Substitutions in a minibinder against a Plectus sambesii hexosyltransferase

The target was a hexosyltransferase from Plectus sambesii, possibly a single domain of it: MLKSDSDTVVNIPAMEKLCSKTKSLSILGSCGASWPIRDPGSKWFTPTWVWPGIYPKFCLGSAYMLVGQNAAKQLLAHVNKTNFFRSSNFRKMGEDVVWTGIVAEKAQINRTHTVGFSSGSSANFHCFADGEKAALTVHYIKGLRSVIERWKFVRKPRKC

The starting design was a minibinder of 65 residues: MSDDDLLLAALLARYFKGGIFYFISSSGRLVVVTFTKDGGVEVPNQSPRDRRRARRAARRARRLS

Folding the sequences together gives this model.
Amino acid sequence: MLKSDSDTVVNIPAMEKLCSKTKSLSILGSCGASWPIRDPGSKWFTPTWVWPGIYPKFCLGSAYMLVGQNAAKQLLAHVNKTNFFRSSNFRKMGEDVVWTGIVAEKAQINRTHTVGFSSGSSANFHCFADGEKAALTVHYIKGLRSVIERWKFVRKPRKC
Amino acid sequence: MSDDDLLLAALLARYFKGGIFYFISSSGRLVVVTFTKDGGVEVPNQSPRDRRRARRAARRARRLS
């Protein structure tokens, strides 16, 4: 299962290839541990009483791919155990931190940083073992670049 | 694409103001489902069966959330 935001252009053939080569239960994306944003002026502001420490490793919400036959079943099994939908603190955190960080860690699902998922306005490229180079996702920027140009950009053949 | 995959996507969409979900089957077939925040389902160019399954997942997600 691949999730994307509406402003993210996805390289579907490259994602299919990545999925077929991934053998373990995992979440692939732009993943890492980070401190919560403590600036009240940020839209991602997280007070210390909501989450007092560093976030667990999580994958950025612009796009990530859940791989493995039972991965969704394992995540769902932990939803009721965490009282997820009734937690006021989880509602104050980013969806990516909650689902790909907190719930995924409890479900023992690996978060694997995968080069080629965009984390900003710049593209980065995944190198496959056969020498194919691909952007997995790129950000669409309204007024700067058309969606059609972004689709052409990700579909351009590249070599590592 | 499992019913658990669809239920998880529907739950994510309700929690996180919608989303576009791509399901890559073991046969390599791509299925695209859009869940809206309010539990709406958009399944362009998908089979009637996949649409019914996605709508059922959206109803289950509403009852759980």

All structures and binding outcomes described here were computed rather than measured.

In the starting model, the binder's first helix lay against a largely hydrophobic surface that included target A72, L76, F85 and W99. The following loop met target E95. The binder's first strand formed backbone hydrogen bonds with target L2 and S4 and extended toward target E16. Each trial modified the best design so far, called the parent sequence.

Trial 1. I20R and I24R replaced two isoleucines in the binder's first strand. I20 had paired with the backbone of target S4 and touched target S6, while I24 had rested on target M15 and E16. The variant was predicted to bind better and became the parent sequence. R20 kept the backbone pairing, and R24 formed a salt bridge with target E16. Long polar side chains probably suited these partly polar surroundings better than isoleucine, although neither substitution was tested alone.

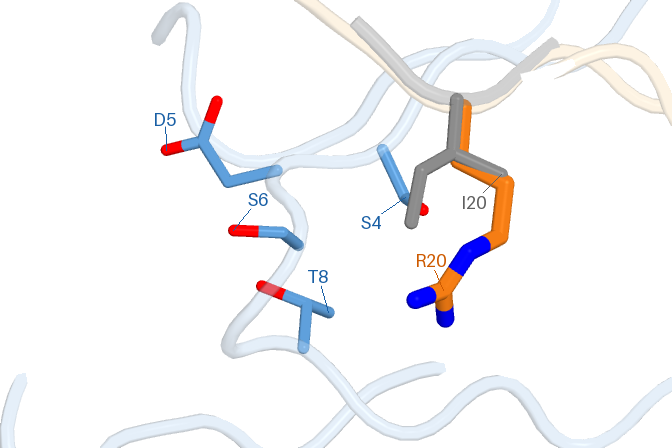
I20R near target S4, D5, S6 and T8, with the old side chain in gray, the new one in orange and target residues in blue. These views use one predicted model apiece and draw its polar contacts as dashes; some don't hold up in repeat predictions, and the text doesn't count them.

Trial 2. F16R altered a loop residue that touched target K3, G61, E95 and D96, and R24Q replaced the salt-bridge partner of target E16. Predicted binding was about the same, so the parent sequence was retained. R16 formed salt bridges with target D5 and E95 but approached the positive charge of target K3, while Q24 met target C19. The electrostatic gains and losses may have cancelled.

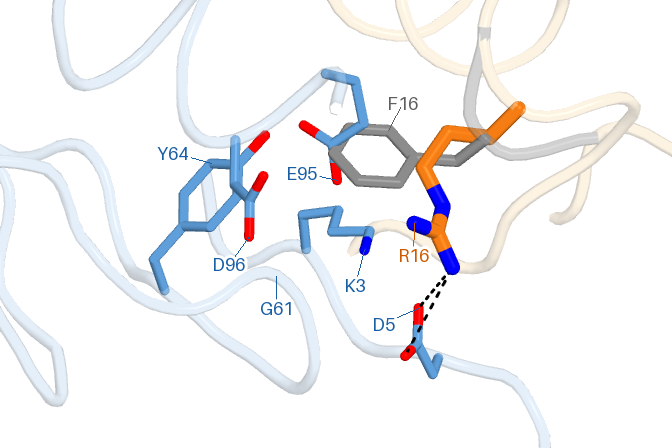
F16R among target K3, D5, E95 and D96.

Trial 3. Y15M and F16S removed adjacent aromatic rings where the binder helix ended. Y15 had contacted target F84, F85 and E95, and F16 had contacted target K3, G61, E95 and D96. The pair was computed to be favorable and was carried forward. M15 lay against target E95, V98 and W99, S16 touched only target E95, and binder L12 now reached target Y64. Flexible methionine may have fitted the hydrophobic surface better, and serine may have suited the charged neighborhood.

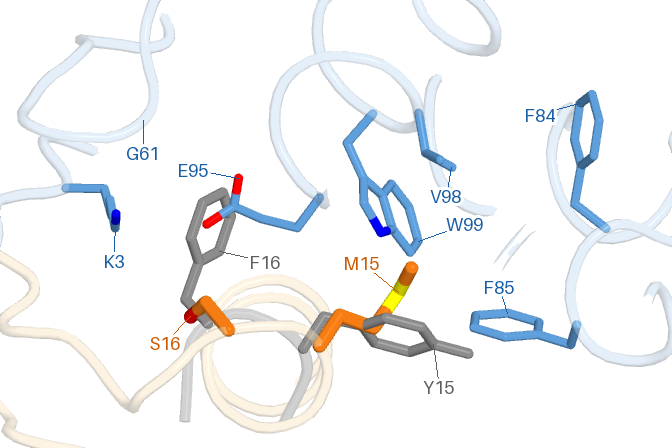
Y15M and F16S with target F84, F85, E95, V98 and W99.

Trial 4. L8R and L11V changed two leucines of the binder helix. L8 had packed against target M1, A72, L76 and W99, and L11 against target F85 and W99. This design was predicted to bind far worse and was discarded. R8 lay along target A72, K73 and L76, while V11 reached only target L76. Neither touched target W99, and binder D4 and L7 lost contacts too. Adding charge and removing bulk probably disrupted the hydrophobic center of the interface.

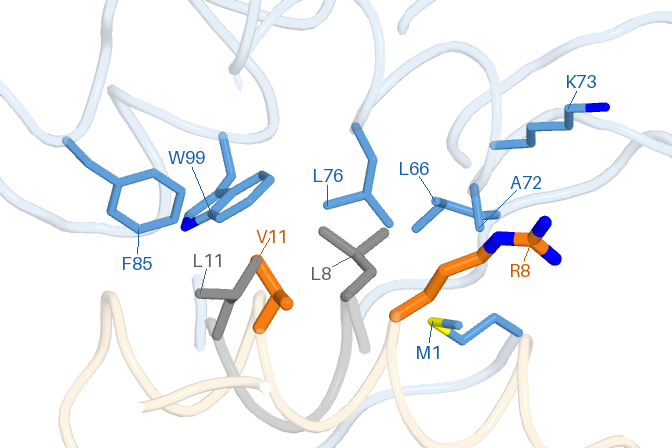
L8R and L11V with target A72, K73, L76, F85 and W99.

Trial 5. L12M replaced a helix residue touching target Y64 and W99, and V41A changed a third-strand residue with no consistent target contact. Computed binding hardly moved, and neither was kept. M12 preserved the leucine's contacts and added target M1, while A41 stayed out of the interface. Position 12 apparently accepted another hydrophobic side chain of similar size.

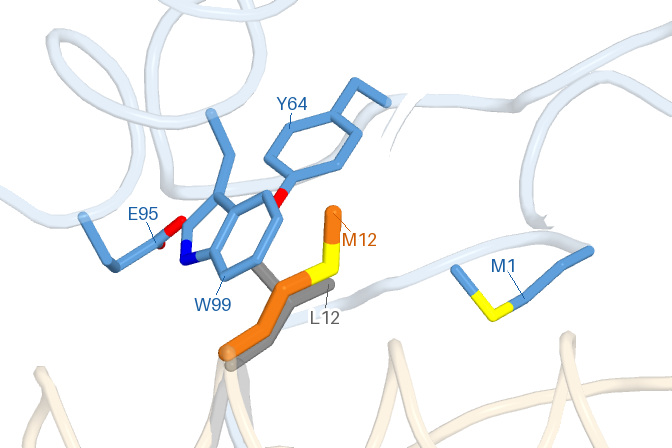
L12M beside target M1, Y64 and W99.

Trial 6. D5F was combined with S65T. Binder D5 had only grazed target M1 and A72, and the terminal S65 had no persistent contact in the parent sequence. The combination was computed to be unfavorable and was dropped. F5 packed against target M1, L66, Q69 and A72, and T65 touched target F85 and made a backbone hydrogen bond to target R91. Binder L8, however, lost target L76, suggesting that the added contacts came at the expense of existing packing.

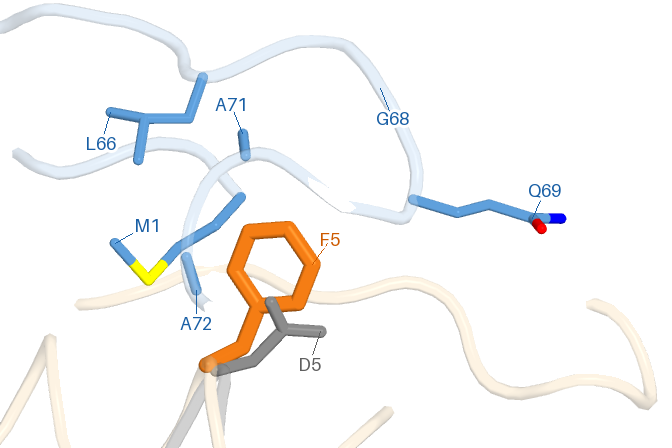
D5F beside target M1, L66, Q69 and A72.

Trial 7. R20D and Y22V altered the binder residues that paired with the backbones of target S4 and L2, respectively. In the parent sequence, R20 also touched target S6 and hydrogen-bonded to its backbone, while Y22 covered target L2, V10 and I12. The variant was predicted to bind worse and was set aside. Strand pairing survived, but D20 lost target S6, and V22 lost target V10 and I12. Reduced hydrophobic coverage, or an acidic group near target D5, could account for the result.

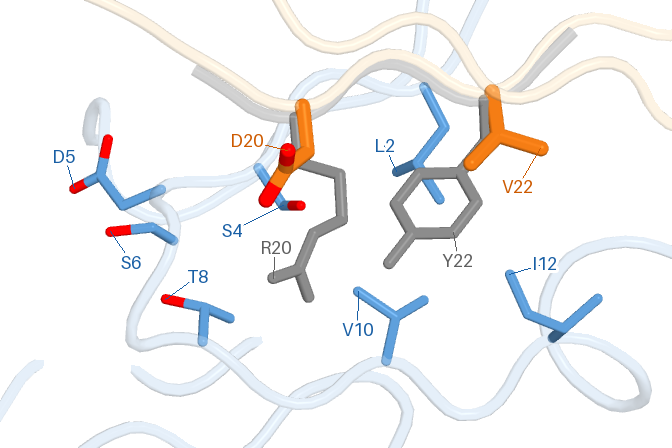
Y22V and R20D with target L2, S4, S6, V10 and I12.

Trial 8. D4Q changed a helix residue lying on target K73 and L76, and L8M replaced the leucine among target M1, A72, L76 and W99. Worse binding was predicted, leaving the parent sequence in place. Both new residues kept those contacts, and M8 added target L66 and L75, but binder L7 lost target L76. Leucine's shape or aspartate's charge near target K73 may have mattered more than the added reach.

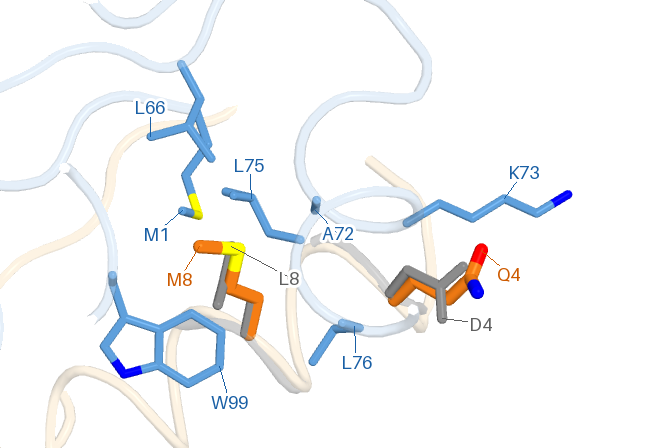
L8M and D4Q with target L66, K73, L75, L76 and W99.

Trial 9. R20Q and R24F replaced the strand arginines, which had engaged target S4 and S6 and target E16, respectively. The design was predicted to bind about as well as the parent sequence and was not adopted. Q20 kept only the backbone pairing with target S4, while F24 packed against target L2, M15, E16 and M65. Hydrophobic packing may have offset the lost polar bonds, and neither arginine appeared indispensable.

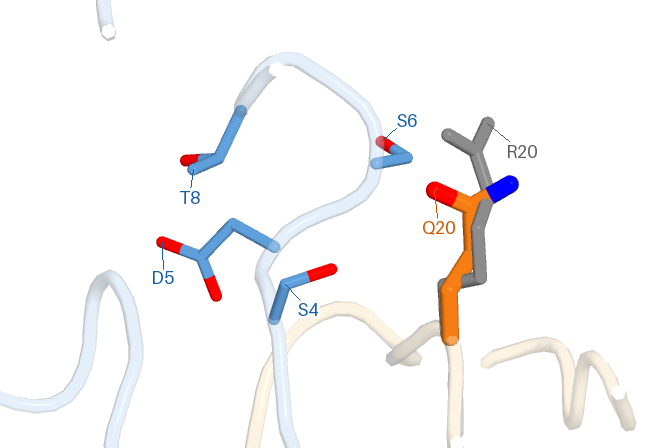
R20Q near target S4, D5, S6 and T8.

Trial 10. D5Q modified the binder residue at the edge of target M1 and A72, and R24K exchanged the basic residue paired with target E16. The substitutions were computed to be roughly neutral, and the parent sequence stood. Q5 settled onto target M1 and A72, and K24 maintained the salt bridge. Lysine seemed an adequate replacement for arginine, while the firmer contact at position 5 brought no evident gain.

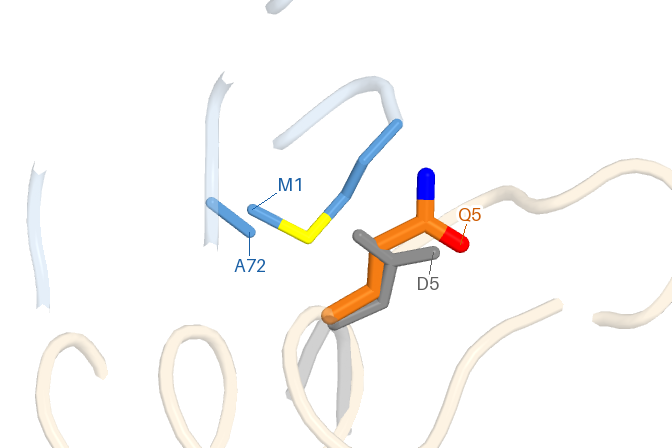
D5Q beside target M1 and A72.

Trial 11. D4E and A9R lengthened two helix side chains. D4 had rested on target K73 and L76, and A9 had brushed target M1. Together they were computed to be unfavorable and were not kept. E4 added target A72, but R9 still scarcely reached target M1. Binder L8, L12 and S16 lost target L76, Y64 and E95, respectively, so the helix may have shifted in a way that new hydrogen bonds elsewhere did not offset.

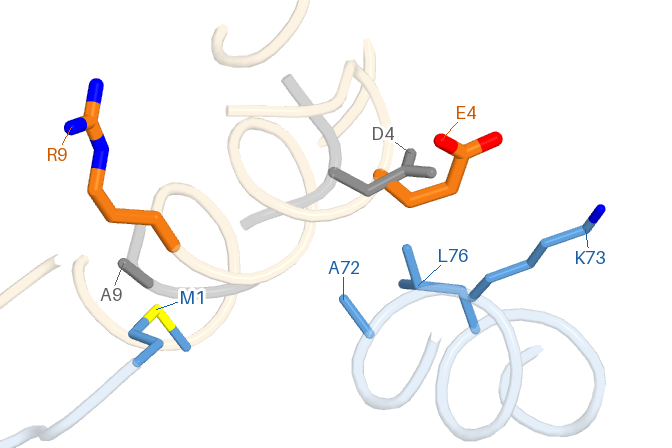
D4E and A9R with target M1, A72, K73 and L76.

Trial 12. R20V replaced the arginine bonded to target S4 and S6, and F23Y added a hydroxyl to the ring resting on target M1. The variant was predicted to bind much worse and was rejected. V20 kept the strand pairing and touched target S6 without hydrogen-bonding to it, while Y23 had no stable target contact. The cost could have come from a branched nonpolar residue at position 20, from lost packing on target M1, or from both.

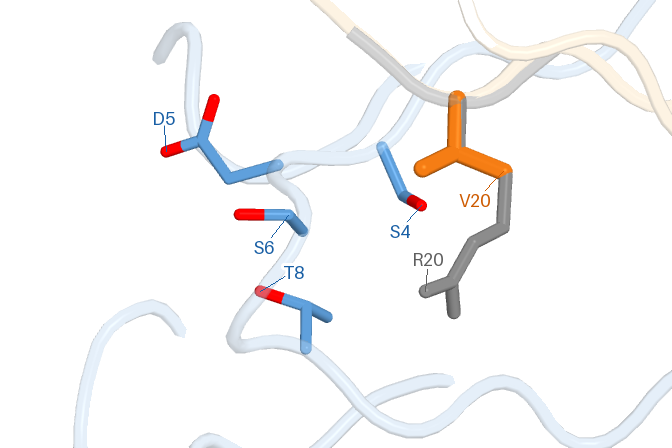
R20V near target S4, D5, S6 and T8.

Trial 13. M15V shortened the binder side chain spanning target E95, V98 and W99, and R20D reversed the charge beside target S4 and S6. This pair was computed to be strongly unfavorable, so the parent sequence remained. V15 touched only target E95, D20 kept only its backbone pairing, and binder L12 lost target Y64. Valine, which is short and poorly suited to helices, probably left hydrophobic surface uncovered, adding to any cost of the aspartate.

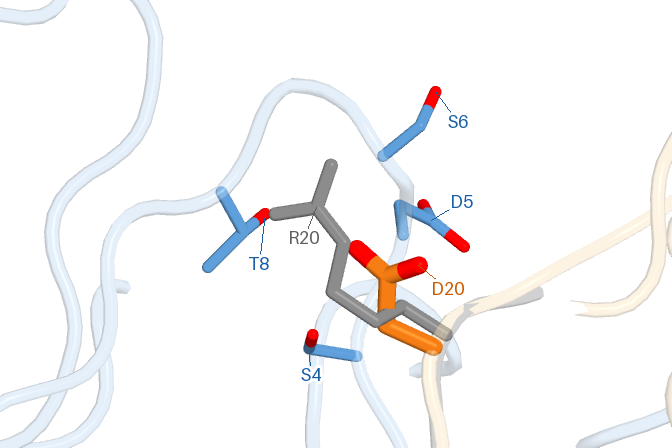
R20D near target S4, D5, S6 and T8.

Trial 14. S16F and R20I restored two starting residues. S16 had touched target E95, and R20 had bonded to target S4 and S6. Far worse binding was predicted, and the variant was discarded. F16 contacted target K3, E95 and D96, I20 lacked the hydrogen bond to target S6, and binder L12 lost target Y64. Both substitutions put hydrophobic groups against polar parts of the target, a plausible cost that could not be divided between them.

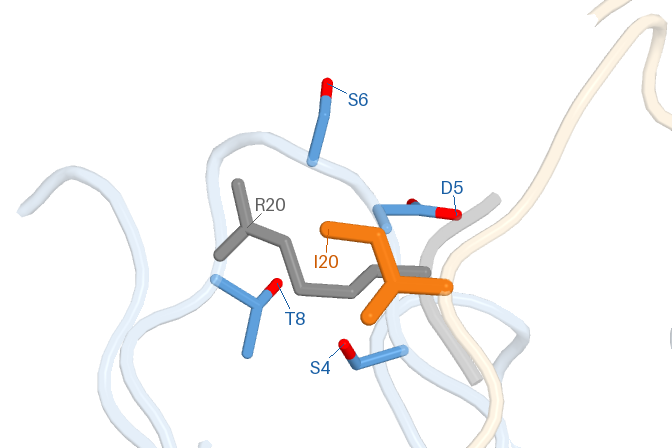
R20I near target S4, D5, S6 and T8.

Trial 15. F23I and R24H changed neighboring strand residues, the first packed against target M1 and the second salt-bridged to target E16. The design was predicted to bind worse and was not retained. I23 still touched target M1, H24 hydrogen-bonded to target E16, and binder R20 no longer packed against target S6. Because the salt bridge had been lost without net penalty in trials 2 and 9, removal of the F23 ring was a likely, though unproven, contributor.

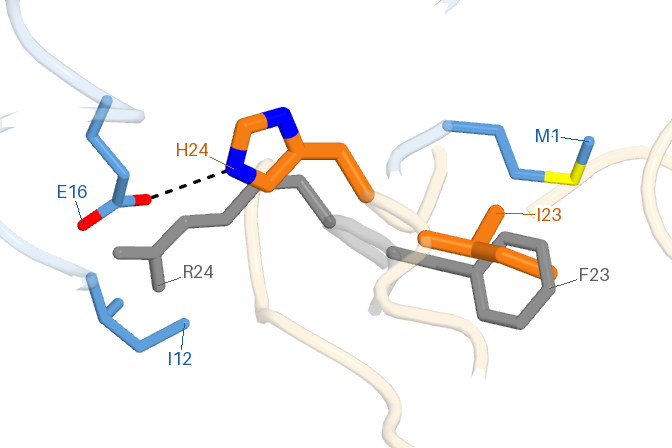
R24H and F23I with target M1, I12 and E16.

Trial 16. L8I moved the branch point of the side chain contacting target M1, A72, L76 and W99, and A9L enlarged a residue that skimmed target M1. The substitutions were computed to be highly unfavorable and were dropped. I8 exchanged target M1 for target L75, while L9 packed against target M1. Binder F23, L12 and S16 lost target M1, Y64 and E95, respectively. L9 may have displaced F23, or isoleucine may have changed how the helix sat.

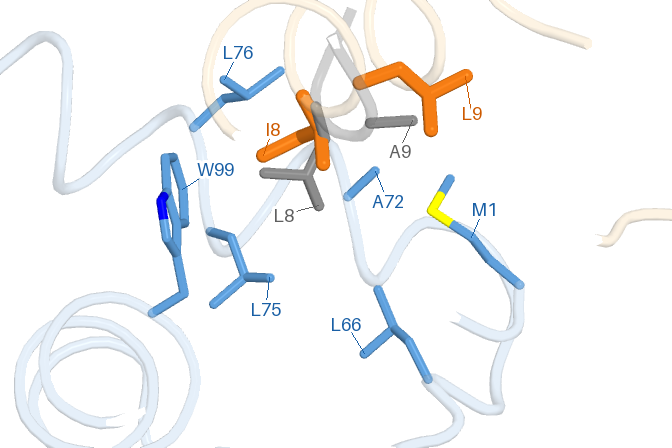
L8I and A9L with target M1, A72, L75, L76 and W99.

The best design came from trial 3, carried Y15M, F16S, I20R and I24R, and had a confidently modelled interface. It was predicted to bind far better than the starting design.

Final sequence: MSDDDLLLAALLARMSKGGRFYFRSSSGRLVVVTFTKDGGVEVPNQSPRDRRRARRAARRARRLS

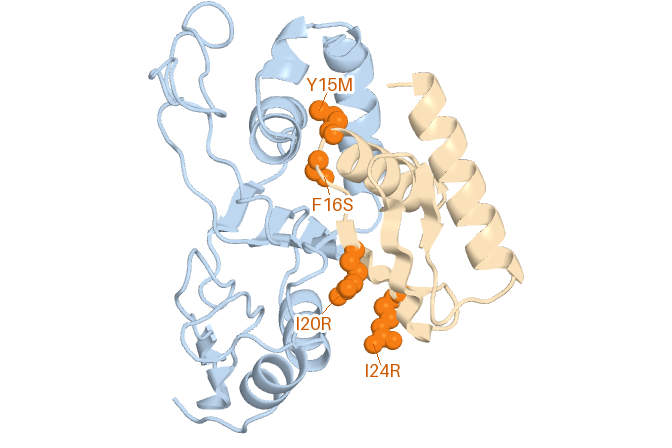
The final complex, with the target in pale blue, the binder in pale orange and side chains differing from the start as orange spheres.

The predictions favored a binder that combined a hydrophobic helix face with a strand paired to the target's N-terminal segment. Because substitutions always came in pairs, preferences at single positions remained inferences. On the helix, binder L8, L11, L12 and M15 surrounded target W99, with D4 and L7 against target L76. The favored pattern was leucine at positions 8 and 11, leucine or methionine at 12, and methionine at 15, followed by a polar loop residue such as serine at 16.

On the binder strand, the predictions favored a long polar residue, arginine or glutamine, at position 20. Aromatic F21 and F23 covered target M1, and Y22 covered target L2, V10 and I12. Position 24 was more permissive, accepting arginine or lysine opposite target E16, as well as glutamine or phenylalanine in the combinations tried.

The predictions disfavored designs that replaced binder L8 or F23, shortened positions 11, 15 or 22 to valine, enlarged A9, or placed aspartate, valine or isoleucine at 20. Designs that altered D4 or combined D5F with S65T were also predicted to bind worse. Added contacts did not improve predicted binding when established helix packing was lost along the way.